The starting design was a 94-residue helical minibinder that sat with its first and fourth helices against the nucleoid-associated protein KJN90_12745 from Gammaproteobacteria.

Target sequence: MKQARDMQEQMKKAQEEALSNVVEGESGAGMVKITMNGRHDVKQVELAAGLLQEDKEVVEDLIAAAVNDAVRKIEDSNKEALSGMASGFKLPEGFKFPF

Starting design: PSTAARIVSFILRFMKREVGQVAEESDDPELVRRVGRELAAALVEGAAGDEAAERRYLAIVRELRRARPGDVDVDLLERLGRRAIRKAKEERAQ

A model of the two together, with the target as the first chain:
Amino acid sequence: MKQARDMQEQMKKAQEEALSNVVEGESGAGMVKITMNGRHDVKQVELAAGLLQEDKEVVEDLIAAAVNDAVRKIEDSNKEALSGMASGFKLPEGFKFPF
Amino acid sequence: PSTAARIVSFILRFMKREVGQVAEESDDPELVRRVGRELAAALVEGAAGDEAAERRYLAIVRELRRARPGDVDVDLLERLGRRAIRKAKEERAQ
Repeated sequence: MKQARDMQEQMKKAQEEALSNVVEGESGAGMVKITMNGRHDVKQVELAAGLLQEDKEVVEDLIAAAVNDAVRKIEDSNKEALSGMASGFKLPEGFKFPF
Repeated sequence: PSTAARIVSFILRFMKREVGQVAEESDDPELVRRVGRELAAALVEGAAGDEAAERRYLAIVRELRRARPGDVDVDLLERLGRRAIRKAKEERAQ
């Protein structure tokens, strides 16, 4: 009972930490930078000086790429966090990650 | 300048910045710079209507994607390059 409860609490904390983790996605060699957390909340968008003077289609392509980059970094971070949990303690037989 | 010319100009500036960053991290900076020059030349020639150059541009991008899987800036080189070349073709047809 106590061991199962402690493990459940530890998994909840790890999940909450993953959701609050912040990454910076970027594109165009840094011309667009997007700050995103594990909930996929975009916290900030930064555009390089002069970027809004480029053609609309160029700006649109860069923003999409920066969002995709941020999402990939979140996914990579989640995969590392999950791997660390598996190696850091013994999981009960039959346990399934909720994500 | 035309839309195609503006997009080509942007891609060339983007390439120069990217090549500089990648070359600094590379064991072979001269190779990185040579690939950048070949890609830039292929883009300019392809946008001018040289179909072999267009194919060469896309072939180089394909090799970059293999070398740098998941690099969104390689994906951008393909998307923006195709856009510039398509716009240039449209402009010549008018």

All the structures and effects on binding described here came from computation, and none was measured.

The target offered a hydrophobic patch around M31, V58, L62 and A65, bordered by acidic residues and by a loop of small residues, G28, A29 and G30. From binder helix 1, F10 nestled among the target's M31, E54, V58 and L62, while binder F14 and R17 met the loop. From helix 4, V72, L76 and L80 lay along a target helix, and binder D73 hydrogen-bonded to the loop's backbone. Around the edge, the binder's R6, R13, R83 and K87 formed salt bridges with the acidic border. This design was the first reference, the running best against which a variant was judged.

The first variant combined E18P with K87Y and was far less likely to bind, by the model. Binder E18 had only grazed target A29, whereas K87 had paired with target E57. The variant could not be placed on the target with confidence. Proline tends to disrupt a helix and tyrosine cannot supply a positive charge, so either mutation could have been responsible.

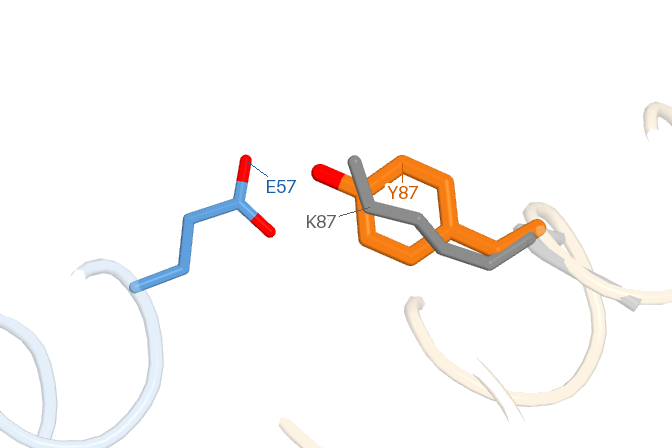
K87Y near target E57, with the variant laid onto the earlier pose, the old side chain in gray, the new in orange and target residues in blue. Throughout, dashed lines are the polar contacts of just the one model drawn; some don't hold up in repeat predictions, and the text doesn't count them.

F10Y with R17E also made predicted binding far less likely. No reliable pose remained to show what became of F10's hydrophobic contacts or R17's hydrogen bond to the backbone of target A29. Plausibly, a hydroxyl was costly to bury in the patch, or a glutamate was unwelcome near an acidic surface.

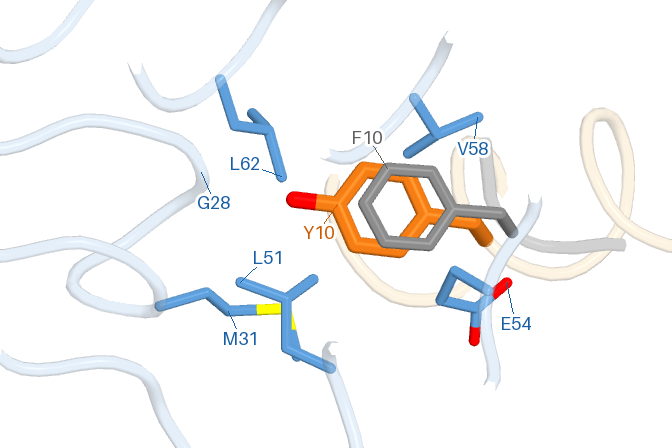
F10Y among target G28, M31, L51, E54, V58 and L62.

When L76A and L80A were made together, the modelled likelihood of binding fell steeply. Binder L76 had covered target D61, L62 and A65, and binder L80 had rested on target V58 and D61. The alanine variant had no dependable placement, probably because methyl groups were too short to fill the space between the helices.

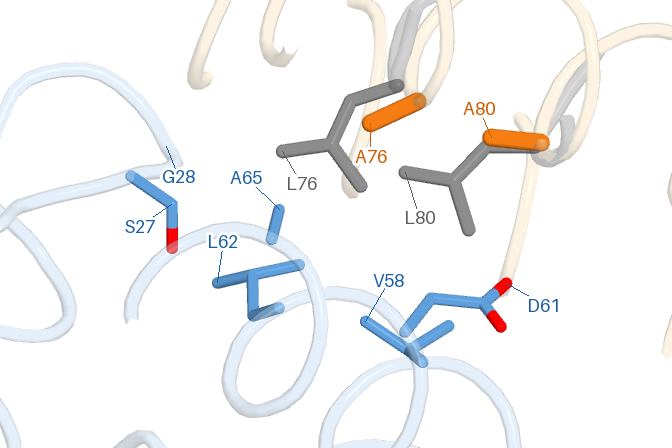
L76A and L80A laid onto the earlier pose, with target S27, G28, V58, D61, L62 and A65.

Q21I with D73N left the design about as likely to bind as before, by the model, and neither was kept. Binder position 21 still only brushed target A29. N73 retained the hydrogen bond to the backbone of target G28, but lost the one to A29 and the packing against S27 and G28. This suggested that a neutral hydrogen-bonding group could serve here.

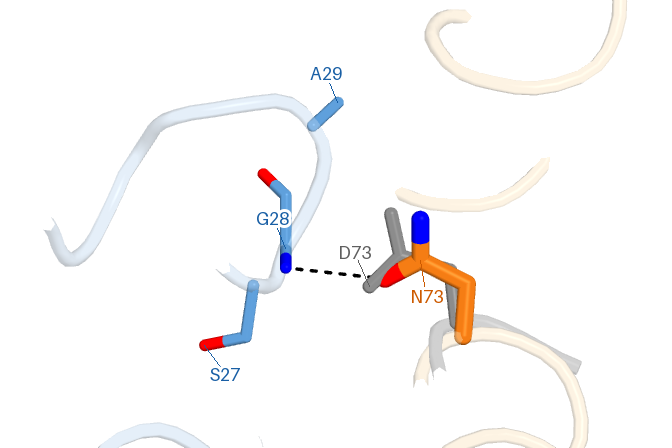
D73N beside target S27, G28 and A29.

The model judged a variant carrying F14H and E18D much less likely to bind. Binder F14 had lain over target G28 and A29, with E18 at the fringe, and the new complex was too uncertain to read. Histidine may have been too polar a cover for the loop, and aspartate, a poorer helix former than glutamate, may have unsettled helix 1.

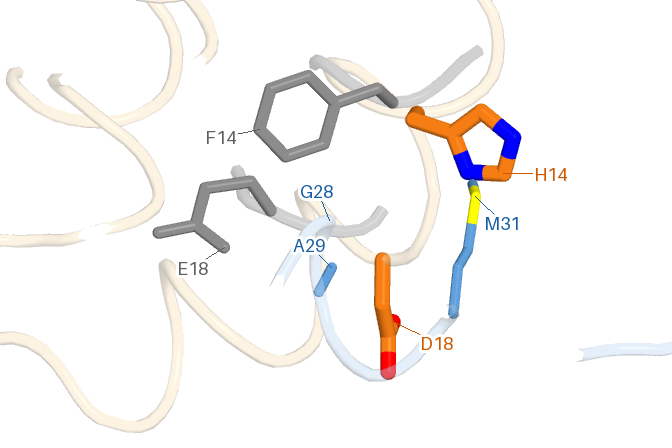
F14H and E18D superimposed on the earlier pose, near target G28, A29 and M31.

F14L and K87R together gave a design more likely to bind, by the model, and it became the reference. L14 kept contact with target G28 but gave up A29, R87 preserved the salt bridge to target E57, and binder V72 gained contact with target S27. A smaller hydrophobic side chain may have let the loop settle closer, although arginine's broader charged group could equally have helped.

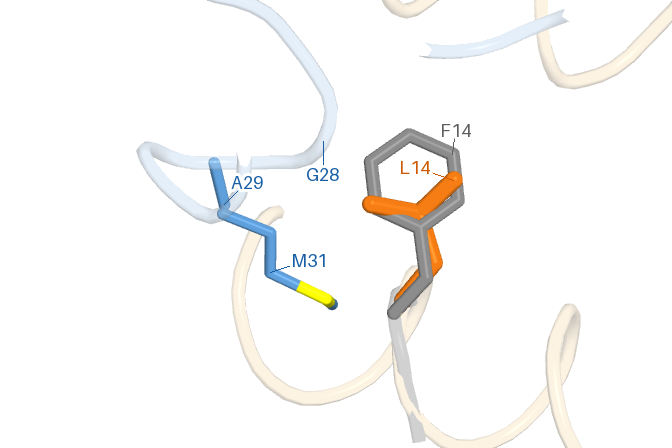
F14L next to target G28, A29 and M31.

Adding E18W and Q21L raised the predicted likelihood of binding, and both were carried forward. In the reference, binder E18 had rested on target A29 while Q21 hardly reached it. Now L21 made that contact and W18 only skimmed it, while binder F10 also reached target L51. Leucine is a natural partner for alanine's methyl group, which may explain part of the gain.

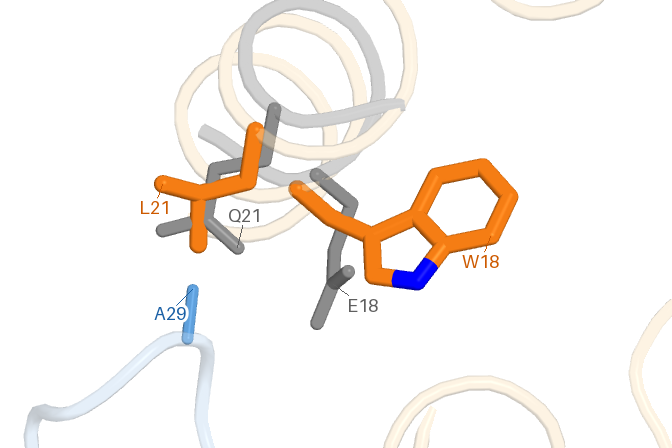
E18W and Q21L around target A29.

With F10L and V72R, binding became far less likely in the model. Binder F10 had spanned target M31, L51, E54, V58 and L62, and binder V72 had fitted against target S27, A65 and D69. No trustworthy pose emerged. Leucine may have underfilled the first site, while a long, charged arginine may have crowded the second.

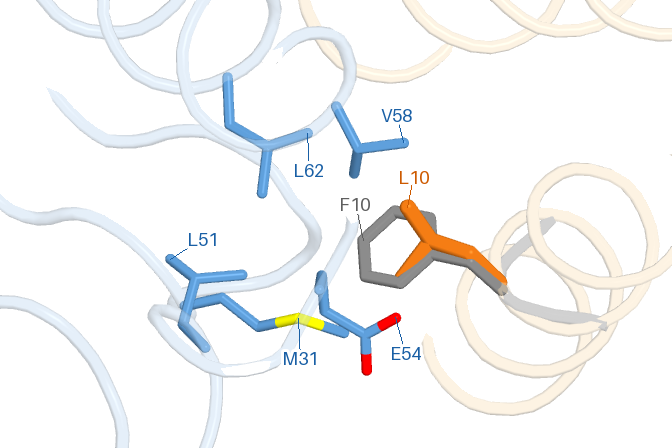
F10L laid onto the earlier pose, among target M31, L51, E54, V58 and L62.

Pairing F10I with L76Y likewise brought a large drop in the computed chance of binding. Both original side chains had touched target L62, so the pair altered the middle of the interface from both helices at once. Without a credible pose, one could only infer that isoleucine covered too little, or that tyrosine was too bulky for its place.

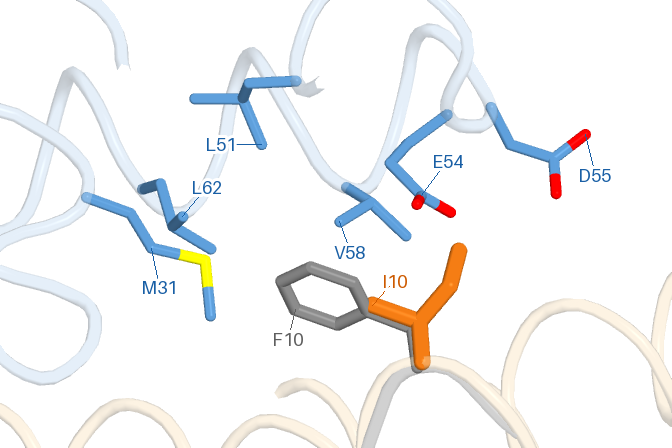
F10I superimposed on the earlier pose, with target M31, L51, E54, D55, V58 and L62.

A variant with F10Y and V72M was far less likely to bind, by the model. Y10 stayed on target E54, V58 and L62 but lost M31 and L51. M72 kept target D69 and traded S27 and A65 for the target's N68 and R72, while binder R79 came away from target D61. Both larger side chains seemed to fit poorly where their predecessors had sat.

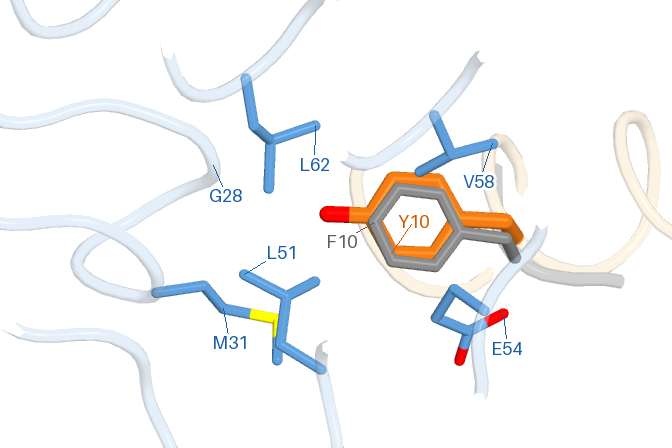
F10Y shown with target G28, M31, L51, E54, V58 and L62.

F10L with L14I lowered the modelled likelihood of binding. L10 held target M31, E54 and V58 but no longer reached L51 or L62, while I14 touched target M31 as well as G28. Binder R6 lost its salt bridge to target D55, and binder V72 and L76 both left target A65. The setback was milder than when F10L accompanied V72R, hinting that the arginine had carried a cost of its own.

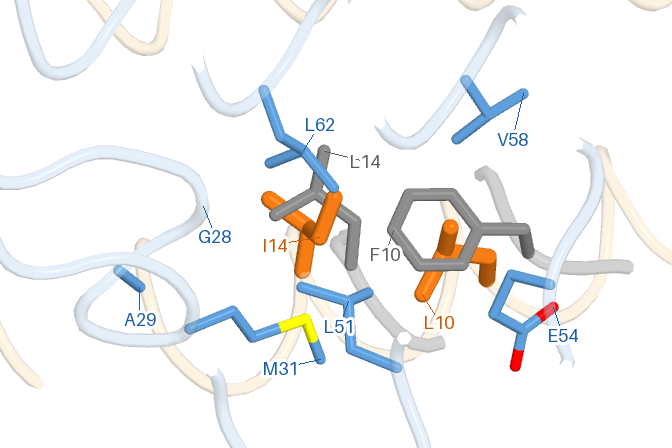
F10L and L14I against target G28, A29, M31, L51, E54, V58 and L62.

T3H and L14G also made the design less likely to bind, according to the model. Binder position 3 remained on the outskirts of target D55 and E57. G14 lost leucine's contact with target G28 and merely grazed A29 and M31, and binder I7 parted from target V58. Glycine seemed the likelier cause, since it removes the side chain and makes a helix more flexible.

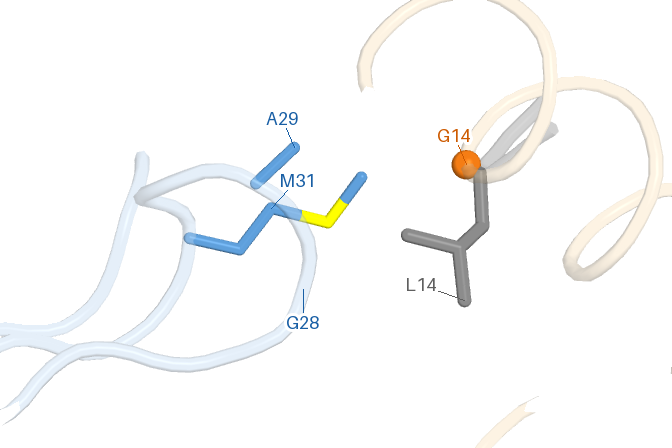
L14G beside target G28, A29 and M31.

Predicted binding was much less likely after L76E and L80A. The leucines had together covered target V58, D61, L62 and A65, and the variant found no convincing position. As with the double alanine variant, hydrophobic surface was removed, and here a negative charge would also have been brought close to target D61.

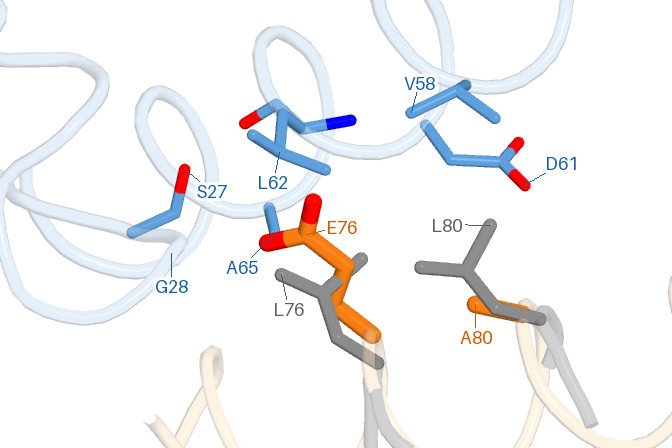
L76E and L80A laid onto the earlier pose, facing target S27, G28, V58, D61, L62 and A65.

R6N with R79H made no appreciable difference to the modelled chance of binding, so the reference stood. N6 replaced the salt bridge to target D55 with a hydrogen bond, H79 added a hydrogen bond to its contact with target D61, and binder S2 engaged target D55 and E57. Meanwhile, binder I7 and L80 lost target V58, and F10 lost target L51. The polar gains may have offset these losses.

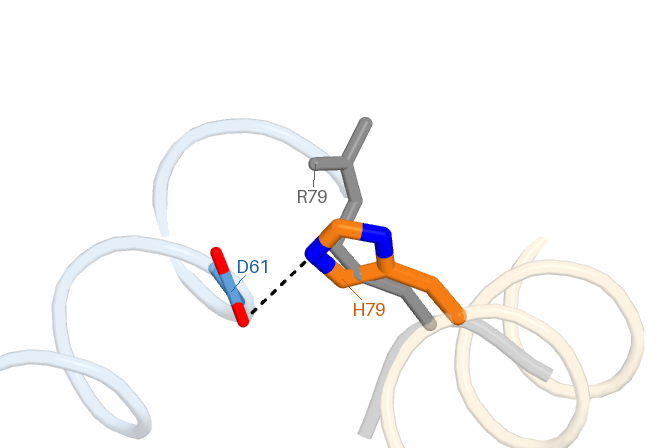
R79H next to target D61.

F10W and V72I produced a variant far less likely to bind, by the model. W10 kept all of phenylalanine's partners except target L51, and I72 touched the same target residues as valine. Binder R6 and R17 even gained packing against target D55 and A29, respectively. The contacts did not explain so large a fall.

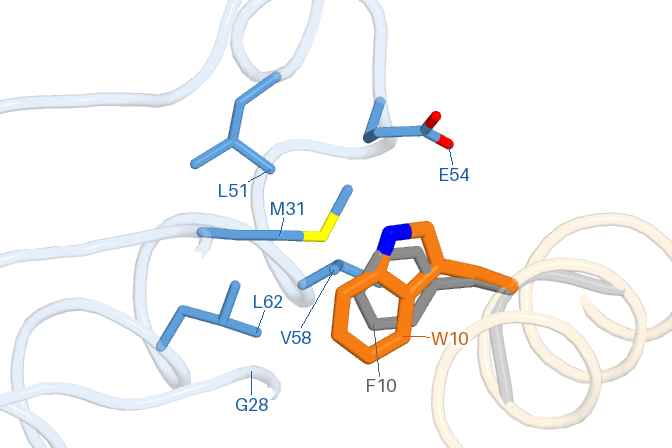
F10W with the old binder laid onto the new pose, among target G28, M31, L51, E54, V58 and L62.

Combining I7E with F10Y sharply reduced the predicted likelihood of binding. Where binder I7 had leaned on target V58, E7 put a negative charge near target D61. Y10 retained only target V58 and L62, and binder L76 and L80 lost target L62 and V58, respectively. Repulsion and thinner packing probably outweighed a new salt bridge from binder R79 to target D61.

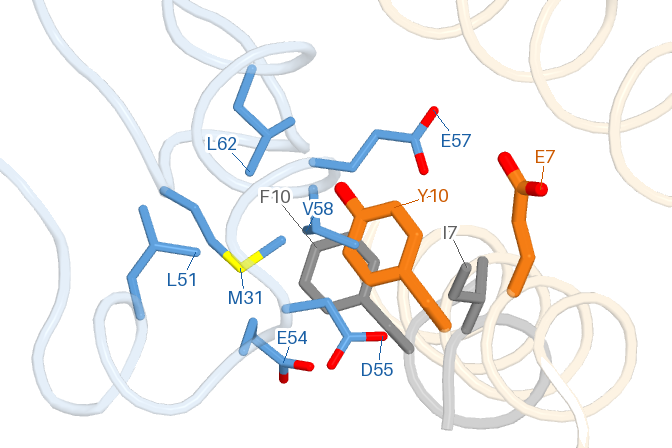
F10Y and I7E with target M31, L51, E54, D55, E57, V58 and L62.

With I7L and V19F, the design was more likely to bind, by the model, and took over as the reference. L7 had only a glancing contact with target V58, and binder position 19 made no lasting target contact before or after. Binder W18 settled onto target A29, but binder F10, R79 and L80 lost their packing on target L51, D61 and V58, respectively. These contacts did not account for the gain, which might have arisen within the binder itself.

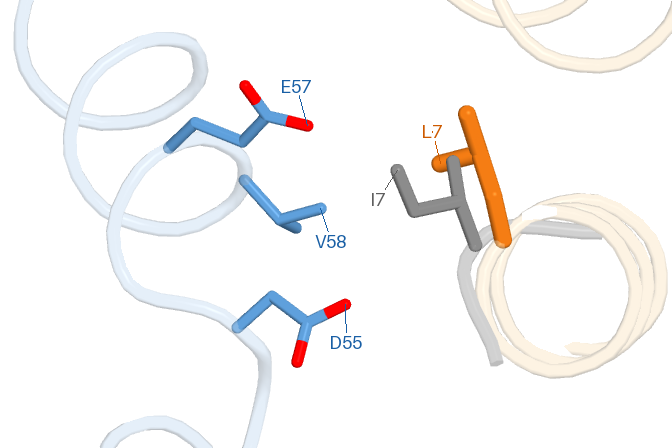
I7L near target D55, E57 and V58.

The model rated R17M with L80Y less likely to bind. M17 kept arginine's contact with target M31 but lost the hydrogen bond to the A29 backbone. Binder L80 had scarcely reached target D61, whereas Y80 lay against target V58 and D61 and hydrogen-bonded to D61 and the E57 backbone. However, binder F10, W18 and L76 lost target E54, A29 and D61, respectively, so the tyrosine's new contacts may have come at the expense of the wider fit.

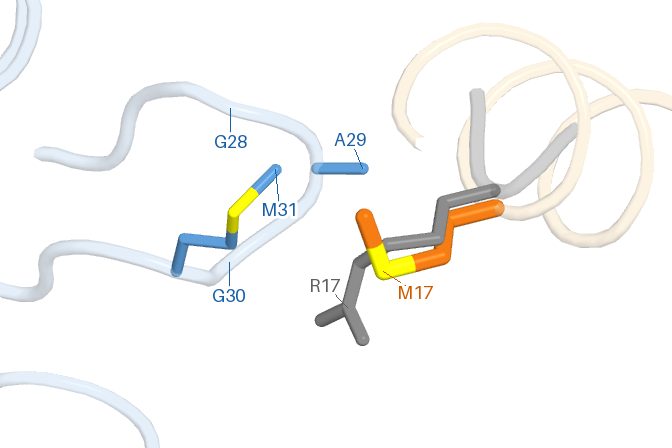
R17M beside target G28, A29, G30 and M31.

R17L together with W18F decreased the computed likelihood of binding. L17 lost both the backbone hydrogen bond to target A29 and close contact with M31, and F18 only brushed target A29, where tryptophan had rested. Every variant that replaced binder R17 had fared worse, consistent with a useful hydrogen bond, although each also carried another mutation.

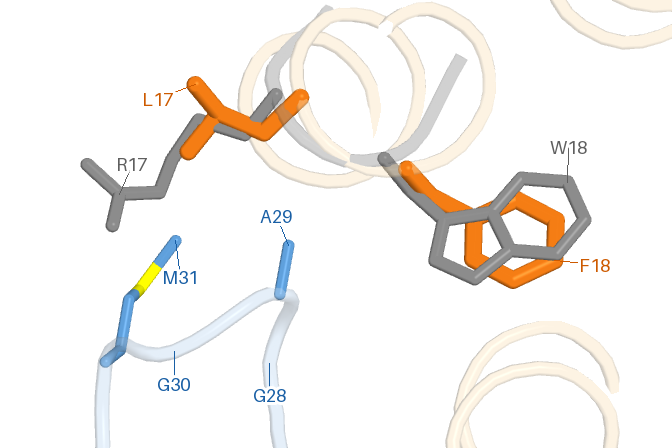
R17L and W18F facing target G28, A29, G30 and M31.

The best design overall was therefore the one carrying I7L, F14L, E18W, V19F, Q21L and K87R. By the model, it was far more likely to bind than the start, and its interface was predicted with confidence.

Final design: PSTAARLVSFILRLMKRWFGLVAEESDDPELVRRVGRELAAALVEGAAGDEAAERRYLAIVRELRRARPGDVDVDLLERLGRRAIRRAKEERAQ

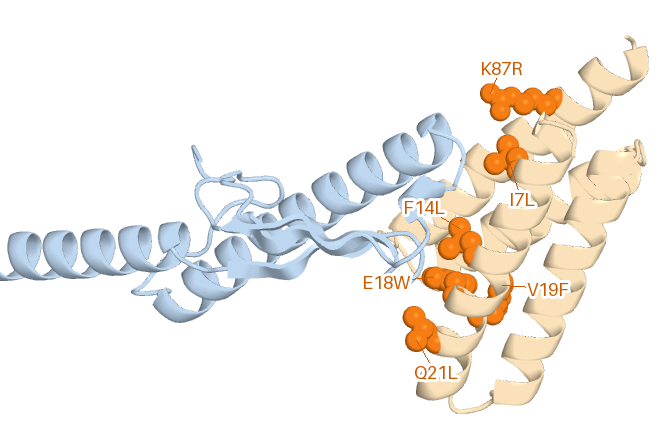
The whole final complex, with the target in pale blue, the binder in pale orange and side chains that differ from the start as orange spheres.

The predictions favored a closely fitted hydrophobic center: binder F10 against target M31, V58 and L62, binder L76 against target L62 and A65, and a compact binder V72 beside target S27, A65 and D69. Every variant that altered one of these did worse, although none was altered alone. At the target's G28 and A29, the favored binder had leucine at 14 and hydrophobic side chains at 18 and 21, with R17 and either aspartate or asparagine at 73 supplying hydrogen bonds to the backbone. Binder L7 and F19 were favored as a pair, for reasons the interface did not reveal.

Around that center, the predictions favored positive binder side chains at 6, 13, 83 and 87, facing the target's E54, D55, E57 and D61, though a neutral hydrogen bond at 6 was tolerated in one pairing. They argued against variants that resized or added a hydroxyl to the ring at 10, stripped away the leucines at 76 and 80, put acidic residues at 7, 17 or 76, or introduced proline or glycine into helix 1.